# Redesigning a minibinder against a Phenylobacterium HTH crp-type domain-containing protein

The target was an HTH crp-type domain-containing protein from Phenylobacterium.

Target sequence: MAGRLIANLEGHGPLAQEERAAVEALVGPMKTLPSDTELVTDGEAAPDCHVLMEGQAFRHKTLPDGRRQIVFFHVPGDILDLQLAGMPVDYSVSTLAMCRVAPIARGRLADLIALRPRLGQAFWRLSLLEAAIQREWMFGMGRRTAYARVAHLLCEVYARMQRADLVQNNRCRFPITQNHLADAAGLSGVHTNRVLQALRANGLIELRSRELIVRDWAGLVAAGEFDAAYLQGAAERVAMARPGGGLAARG

Starting minibinder: DDDDDDDDDEDYEFLSDEEKRNFRKRRKLYIQLFNVNYFFYKISRAVLLILSDNKDDDEIVSRAFDVLDKLKRLNREVSRYFFEKIEEID

Predicted starting complex, target first:
């Protein structure tokens, strides 16, 4: 039931049976949501946070002029709004496709963390991952070209889907549209389309039927200036230990 | 192995007064730690939006990156302090 969340919590080593059982007991009953459903609403406080079990979602904010900025893409295993107190949030989260989600009562999570220090560290590492991803997007907005920003987003989603064991034969489900990528990268739809066409023409990707196929991972990594060190997976750390190693530089 | 069969949910009921106090203190520190991290996240997002809207102004871009770096450093120091306090309980 909570297997993808448990896999994320086990990123630095297996949990004991009783720790896994405690996480299973923490997670409430699953529910199915259609695509384009807003499950976290800007300005609301809620006693529960949400675990994404299946599907994909995105975190967004509406600007004063009505434009949308996307600030995070969520994959299975993510907690969409990980906070221990029910404070009003300043963002929304919406589904990209049909999703299965489960609630976690914030007070029960706080109790669990206080009783079980290894779980406290594991949940904290999830919040550090989220912060690291946001910092990486900020760097891209200030320093990367449009081409590199889009390629980097593709790399990040692909790498995170791979960690979730949702990549097969160099492909994964990709309900993220050109408009979503545009809103995430701070680009027009037309500019984003041109970038995607260039990535295809360079033989790096195929993107169709809500599926991403990575034709040349090393090429896509180079195009996006992608260094997976900020994602902090054990298996991904081994993959990231290449010449020019970003791990030490990111320190 | 024998310790793994004990149910931690029941263990709270049998904690001493000091152990219950330590539980409450640790719980409060974790809540504060997660809240502080979220606050830094919100400030960093606000700086990102300023940077995104002012890409052509070199002074604003430079100051935005300086602020982001200081926020990162401060968040690390605050987080380290909280973890040290959590680990000192008991």
């Amino acid at each position: 039931m909570a297997g993808r969340l448990i896999a994320n919590l086990e990123g630095h080593g297996p949990l004991a049976q009783e720790e896994r059982a405690a996480v299973e007991a923490l997670v409430g009953p699953m529910k199915t949501l259609p695509s384009d459903t807003e499950l976290v609403t800007d300005g609301e406080a809620a006693p529960d946070c949400h675990v994404l079990m299946e599907g994909q979602a995105f975190r967004h904010k509406t600007l004063p002029d009505g434009r949308r900025q996307i600030v995070f893409f969520h994959v299975p295993g993510d907690i969409l709004d990980l906070q221990l107190a029910g404070m009003p949030v300043d963002y929304s989260v919406s589904t990209l496709a049909m999703c299965r989600v489960a609630p976690i009562a914030r007070g029960r999570l706080a109790d669990l963390i206080a009783l079980r220090p290894r779980l406290g560290q594991a949940f904290w590492r999830l919040s550090l991952l989220e912060a690291a991803i946001q910092r990486e997007w900020m760097f891209g907005m200030g320093r990367r070209t449009a081409y590199a920003r889009v390629a980097h987003l593709l790399c990040e989603v692909y790498a995170r889907m791979q960690r979730a064991d949702l990549v097969q034969n160099n492909r994964c489900r990709f309900p993220i549209t050109q408009n979503h990528l545009a809103d995430a990268a701070g680009l027009s739809g037309v500019h984003t389309n041109r970038v995607l066409q260039a990535l295809r023409a360079n033989g790096l990707i195929e993107l169709r039927s809500r599926e991403l196929i990575v034709r040349d991972w090393a090429g896509l990594v180079a195009a996006g200036e992608f260094d997976a060190a900020y994602l902090q997976g054990a298996a991904e750390r081994v993959a990231m230990a290449r010449p020019g190693g970003g791990l030490a530089a990111r320190g | 192995d024998d310790d793994d069969d004990d149910d931690d949910d029941e263990d709270y009921e049998f904690l001493s007064d000091e152990e219950k106090r330590n539980f409450r203190k640790r719980r409060k520190l974790y809540i504060q730690l997660f809240n502080v991290n979220y606050f830094f996240y919100k400030i960093s997002r606000a700086v990102l939006l300023i940077l995104s809207d002012n890409k052509d102004d070199d002074e604003i871009v430079s100051r935005a990156f300086d602020v982001l770096d200081k926020l990162k450093r401060l968040n690390r120091e605050v987080s380290r302090y909280f973890f040290e306090k959590i680990e000192e309980i008991d």

Every structure and binding effect described here was predicted by computer, not measured.

## Design 1: S52R

S52R produced a large predicted gain. Ser52, in the binder's first helix, had only grazed the target's Met141. Arginine reached further, hydrogen-bonding to Gln69 and resting against Met141 and Gly186, which apparently outweighed its nearness to the target's positive Arg67. The binder's Arg45 also gained a salt bridge to Asp90. This became the best design so far.

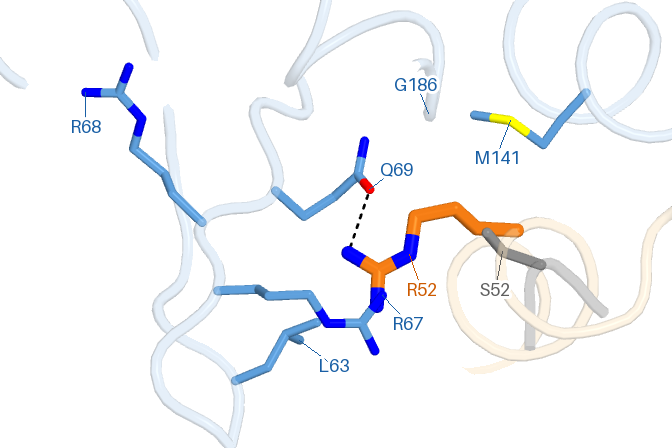
S52R, with the old side chain gray, the new one orange, and target residues including Arg67, Gln69, Met141 and Gly186 blue. Only one of the repeated predictions is pictured each time, with dashes for its possible hydrogen bonds; the description keeps to bonds found in a majority of the models.

## Design 2: L33W

With L33W, computed binding fell sharply. Leu33, in the first helix, had lain against the target's Trp124, and the variant could not be placed reliably on the target. Tryptophan may have been too bulky there.

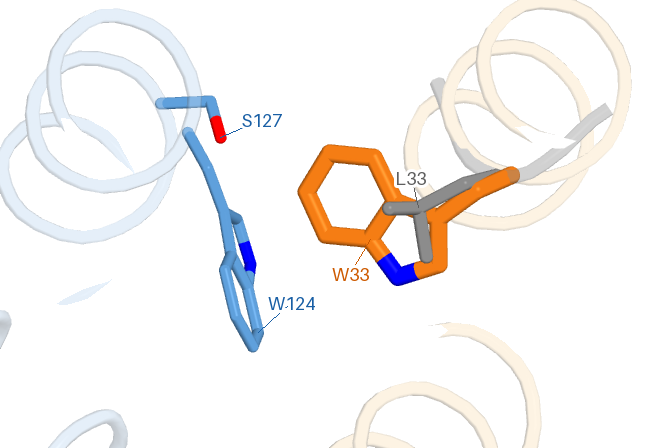
L33W beside the target's Trp124 and Ser127.

## Design 3: L33I and S62F

L33I with S62F came out behind in the prediction. Ile33 still touched the target's Trp124, while position 62, in the second helix, had no lasting contact before or after. The binder's Asp8 lost touch with Leu115, but the contacts did not reveal which swap was responsible.

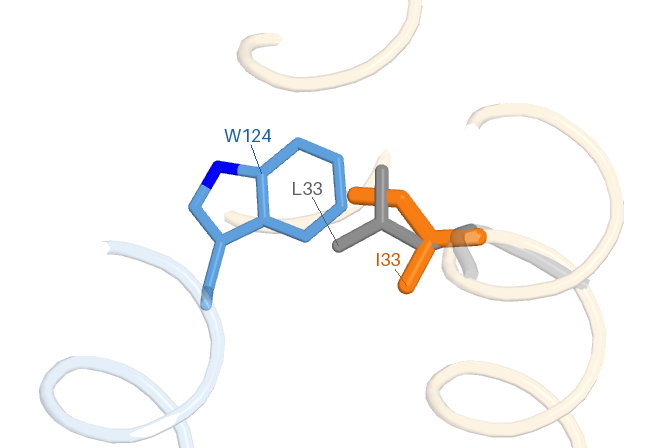
L33I next to the target's Trp124.

## Design 4: D9F, N35F and F65L

Together, D9F, N35F and F65L were predicted to boost binding. In the binder's opening loop, Phe9 leaned on the target's Asp111, where Asp9 had set one negative charge near another. Phe35, in the first helix, kept the contact with Met87, plausibly as a better partner for that greasy side chain. Leu65, in the second helix, retained Arg143 but let go of Phe139 and Gly142. No swap could be credited alone, and all three were carried forward.

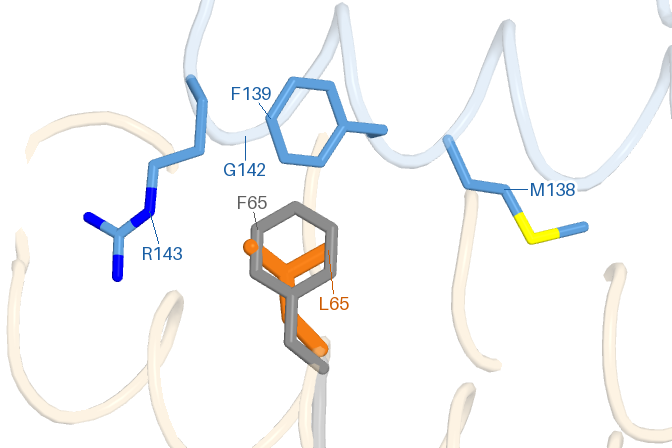
F65L near the target's Met138, Phe139, Gly142 and Arg143.

## Design 5: Y38Q and R52H

Pairing Y38Q with R52H brought a large predicted loss. Tyr38, in the first helix, had nestled against the target's Met87, Val89 and Tyr91 and hydrogen-bonded to Asp90; glutamine merely brushed Gln83 and Val89. His52 touched Met141 but lacked arginine's hydrogen bonds to Gln69 and the Arg68 backbone. Both sites lost contacts, so either could have contributed.

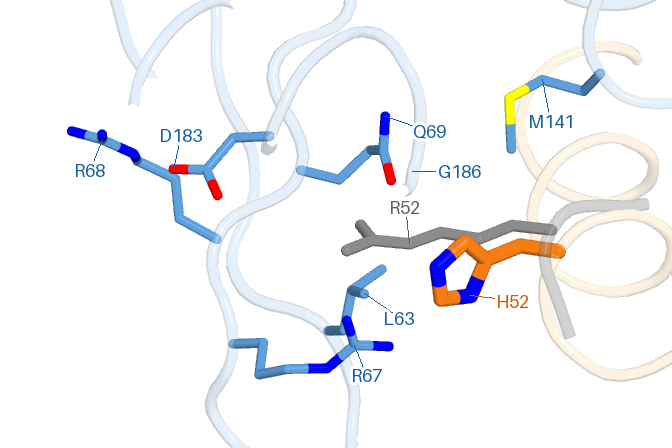
R52H with the target's Arg67, Arg68, Gln69 and Met141.

## Design 6: R26Y

R26Y ranked far lower. Arg26, in the first helix, had rested on the target's Ala114 and hydrogen-bonded to its backbone. The variant gave no trustworthy complex, perhaps because a rigid ring could not reproduce that flexible reach.

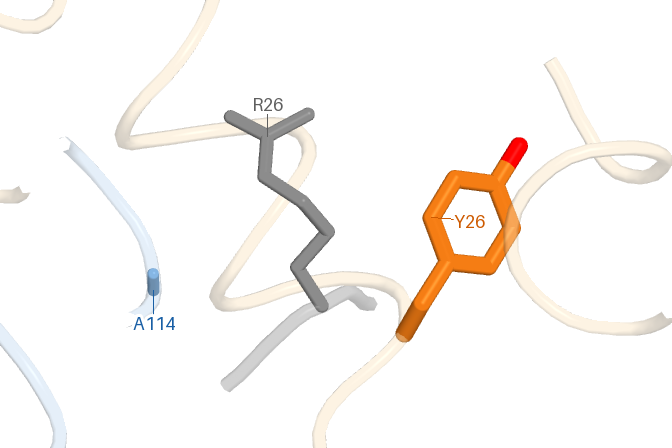
R26Y near the target's Ala114, with the variant laid onto the earlier design's pose.

## Design 7: K55Q and V61H

Computed binding went up with K55Q and V61H. Lys55, in the loop between the binder's helices, had sat at the fringe of the target's positive Arg149. Neutral glutamine hydrogen-bonded to that arginine and to the Gly186 backbone. His61, in the second helix, kept valine's contact with Gly142 and added a hydrogen bond to its backbone. Either or both may have helped, and the pair joined the best design so far.

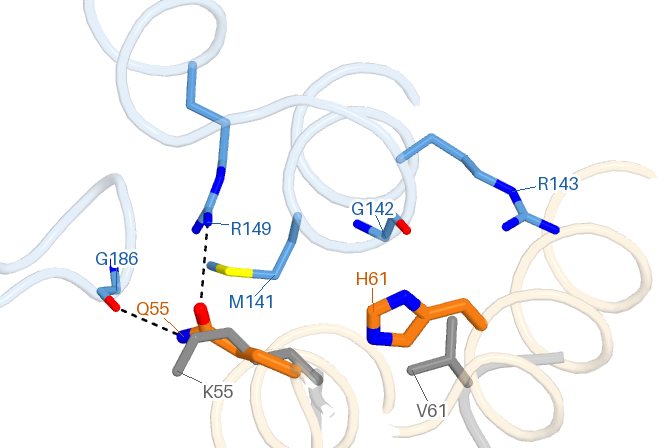
K55Q and V61H with the target's Gly142, Arg149 and Gly186.

## Design 8: Y30W

Y30W was predicted to diminish binding greatly. Tyr30, in the first helix, had fitted against the target's Ile113, Ala114 and Gly120. Tryptophan traded Ala114 for Gln121 and hydrogen-bonded to the Ile113 backbone. However, the binder's Phe34 lost its backbone hydrogen bond to Gln83, and Tyr41 left Val71, suggesting that the larger ring disturbed the helix's seating.

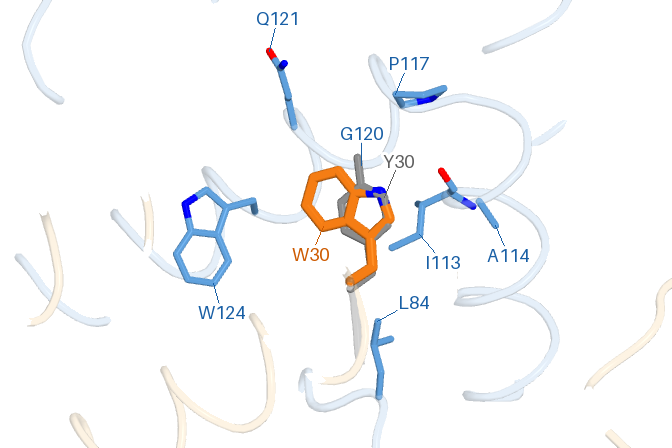
Y30W among the target's Ile113, Ala114, Gly120 and Gln121.

## Design 9: K72E

After K72E, computed binding dropped steeply. Both lysine and glutamate at this second-helix position lay against the target's Arg135, and the opposite charge produced no salt bridge. Farther away, the binder's Tyr41 lost Arg59 and Val71, and its Arg45 stopped resting on Lys61. The local contacts did not explain the drop.

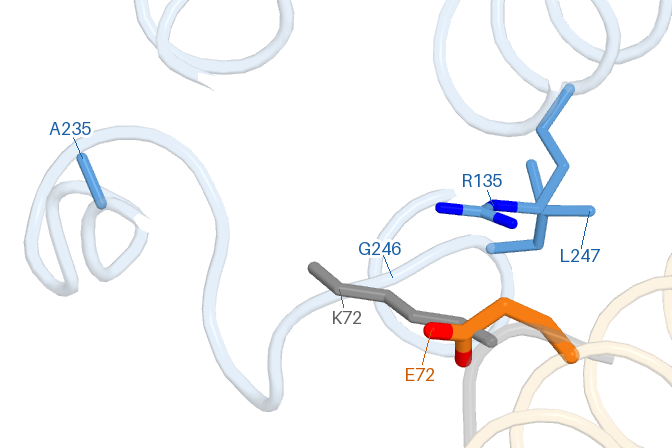
K72E with the target's Arg135, Ala235, Gly246 and Leu247.

## Design 10: L33Q, R52E and L71A

L33Q, R52E and L71A together finished far behind in the prediction, with no dependable binding arrangement. The swaps put a polar group where leucine had met the target's Trp124, replaced the hydrogen-bonding Arg52, and trimmed a second-helix leucine that had only skimmed the target's Arg135 and Met138. Their effects could not be separated.

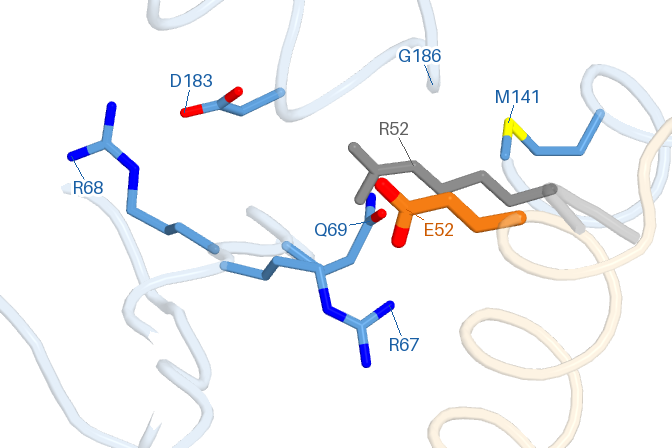
R52E near the target's Arg67, Arg68 and Gln69.

## Design 11: L51V, R52Y and S62D

The combination of L51V, R52Y and S62D ranked much lower. Leu51, in the first helix, had covered the target's Met138, Met141 and Gly142, whereas the shorter valine hardly reached Gly142. Tyr52 kept Met141 but lost arginine's hydrogen bonds. Asp62 formed a salt bridge with the target's Arg143, evidently too little to compensate.

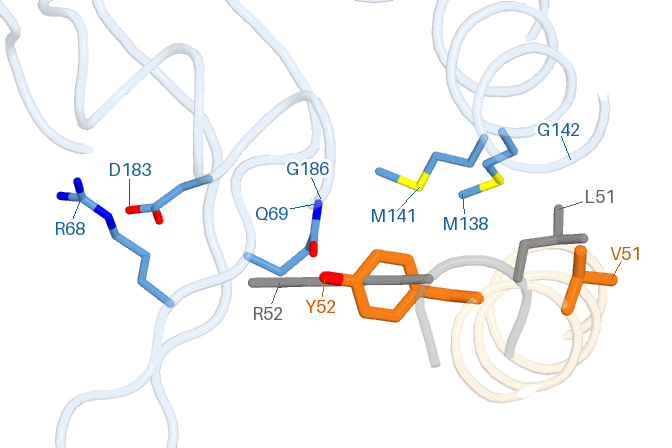
R52Y and L51V with the target's Gln69, Met138, Met141 and Gly142.

## Design 12: Y30W, R52W and K72E

Y30W, R52W and K72E gave a heavy predicted loss. Trp52 spread across the target's Leu63, Arg67, Gln69, Met141 and Gly186, but without arginine's hydrogen bonds. Trp30 again left Ala114, and Glu72 still lay on Arg135. Since Y30W and K72E had each been costly alone, this said little about Trp52 itself.

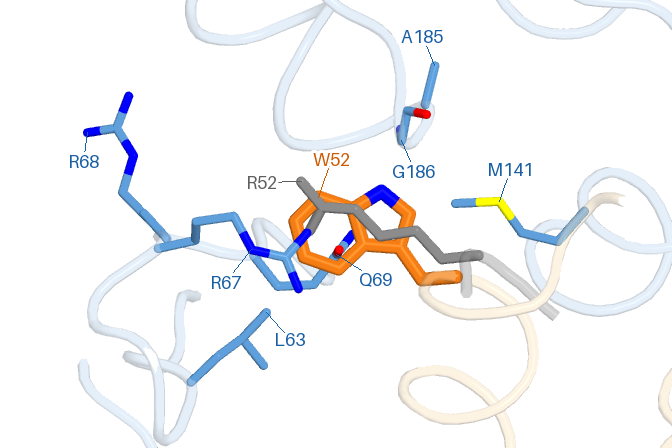
R52W beside the target's Leu63, Arg67, Gln69, Met141 and Gly186.

## Design 13: Y38Q

On its own, Y38Q lowered computed binding. Glutamine touched only the target's Gln83, giving up Met87, Val89, Tyr91 and the hydrogen bonds to Asp90. Tyrosine probably suited this target loop because it offered both a broad ring and a hydroxyl.

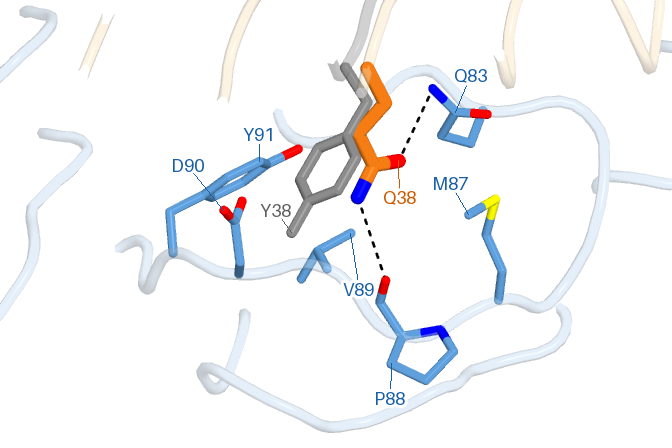
Y38Q with the target's Gln83 and its loop from Met87 to Tyr91.

## Design 14: E59D

E59D left predicted binding essentially unchanged. Neither acidic side chain at this second-helix position made lasting contact with the target, and the swap was not kept.

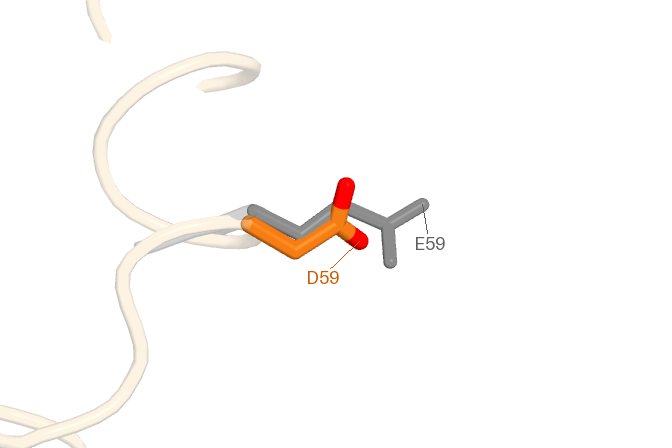
E59D, with no target residue close enough to draw.

## Design 15: Y30W and Y38Q

Combining Y30W and Y38Q resulted in a predicted loss. Trp30 again exchanged the target's Ala114 for Gln121, and Gln38 abandoned the loop around Asp90. The setback was smaller than for Y30W alone, which the contacts did not explain.

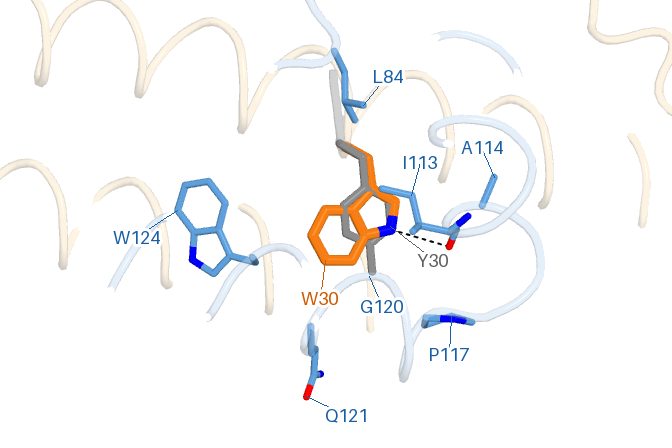
Y30W near the target's Ile113, Ala114, Gly120 and Gln121.

## Design 16: D6L

D6L ranked about level with the best design so far. Asp6, in the opening loop, had no stable partner. Leucine just grazed the target's Asp111, and the binder's Phe9 regained a contact there that had lapsed in design 7. These peripheral touches seemed to matter little, and Asp6 stayed.

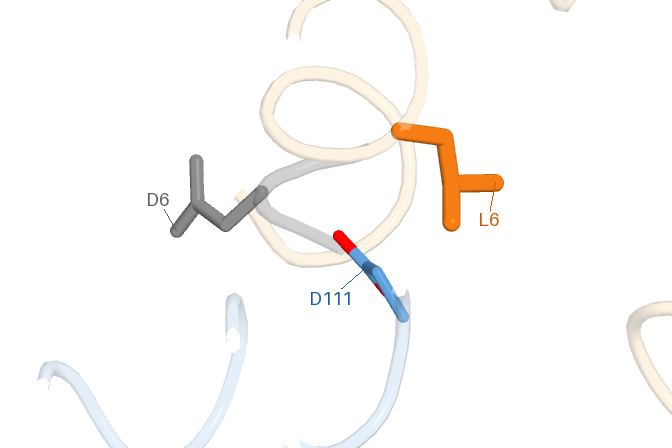
D6L near the target's Asp111, with the old binder laid onto the new pose.

## Design 17: S44D

Computed binding went down with S44D. Ser44, in the first helix, had sat against the target's Met138. Aspartate kept that contact and added a salt bridge to Arg135. Placing a charge against methionine may have cost more than the bridge returned.

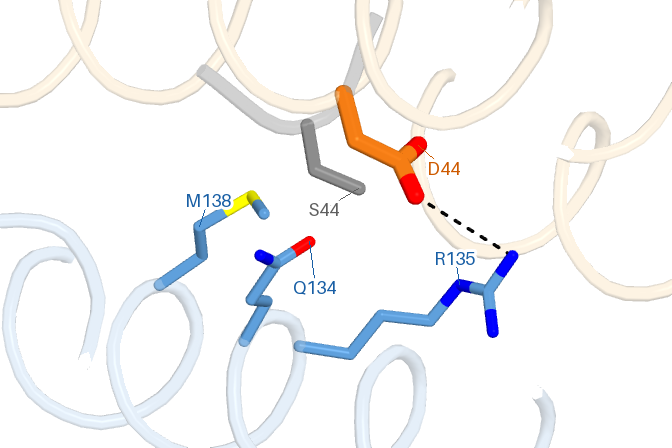
S44D with the target's Gln134, Arg135 and Met138.

## The final design

Design 7 was the best overall, carrying D9F, N35F, S52R, K55Q, V61H and F65L. It ranked far above the start in predicted binding, with a confidently modelled interface.

Final sequence: DDDDDDDDFEDYEFLSDEEKRNFRKRRKLYIQLFFVNYFFYKISRAVLLILRDNQDDDEIHSRALDVLDKLKRLNREVSRYFFEKIEEID

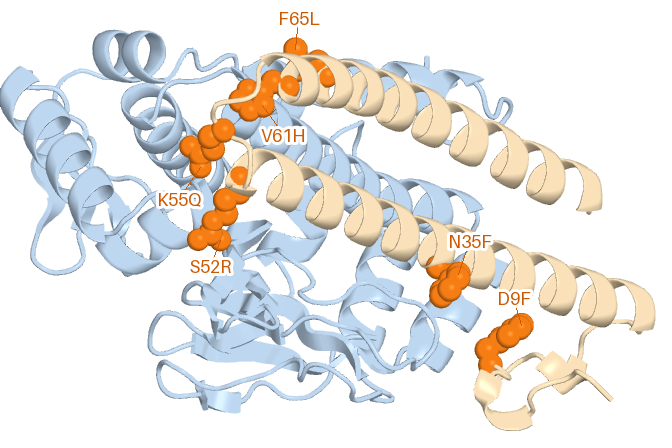
The final complex, with the target pale blue, the binder pale orange and the changed side chains as orange spheres.

## What this target wants from a binder

The predictions favored a long first helix carrying most of the interface. At one end, they preferred the binder's Arg26 and Tyr30 against the target's Ala114, Leu33 on Trp124, and Tyr38 at the loop around Asp90. The binder's Phe34 sat among hydrophobic residues, and its Arg27, Lys42 and Arg45 paired with target aspartates, though these four were never varied.

Further along, the favored design placed small, uncharged Ser44 and hydrophobic Leu48 and Leu51 against the target's Met138, with Lys72 on Arg135. Long or polar side chains then made hydrogen bonds: Arg52, the clearest single gain, to the target's Gln69 and Arg68 backbone, and Gln55 and His61, supported only as a pair, to Arg149 and the backbones of Gly186 and Gly142.

The predictions disfavored tryptophan at binder positions 30 and 33, tyrosine at 26, glutamine at 38, and acids at 44 and 72, despite the target arginine nearby. Every design that replaced Arg52 also ranked far lower, though always alongside other swaps. The swaps at peripheral positions 6 and 59 made little computed difference.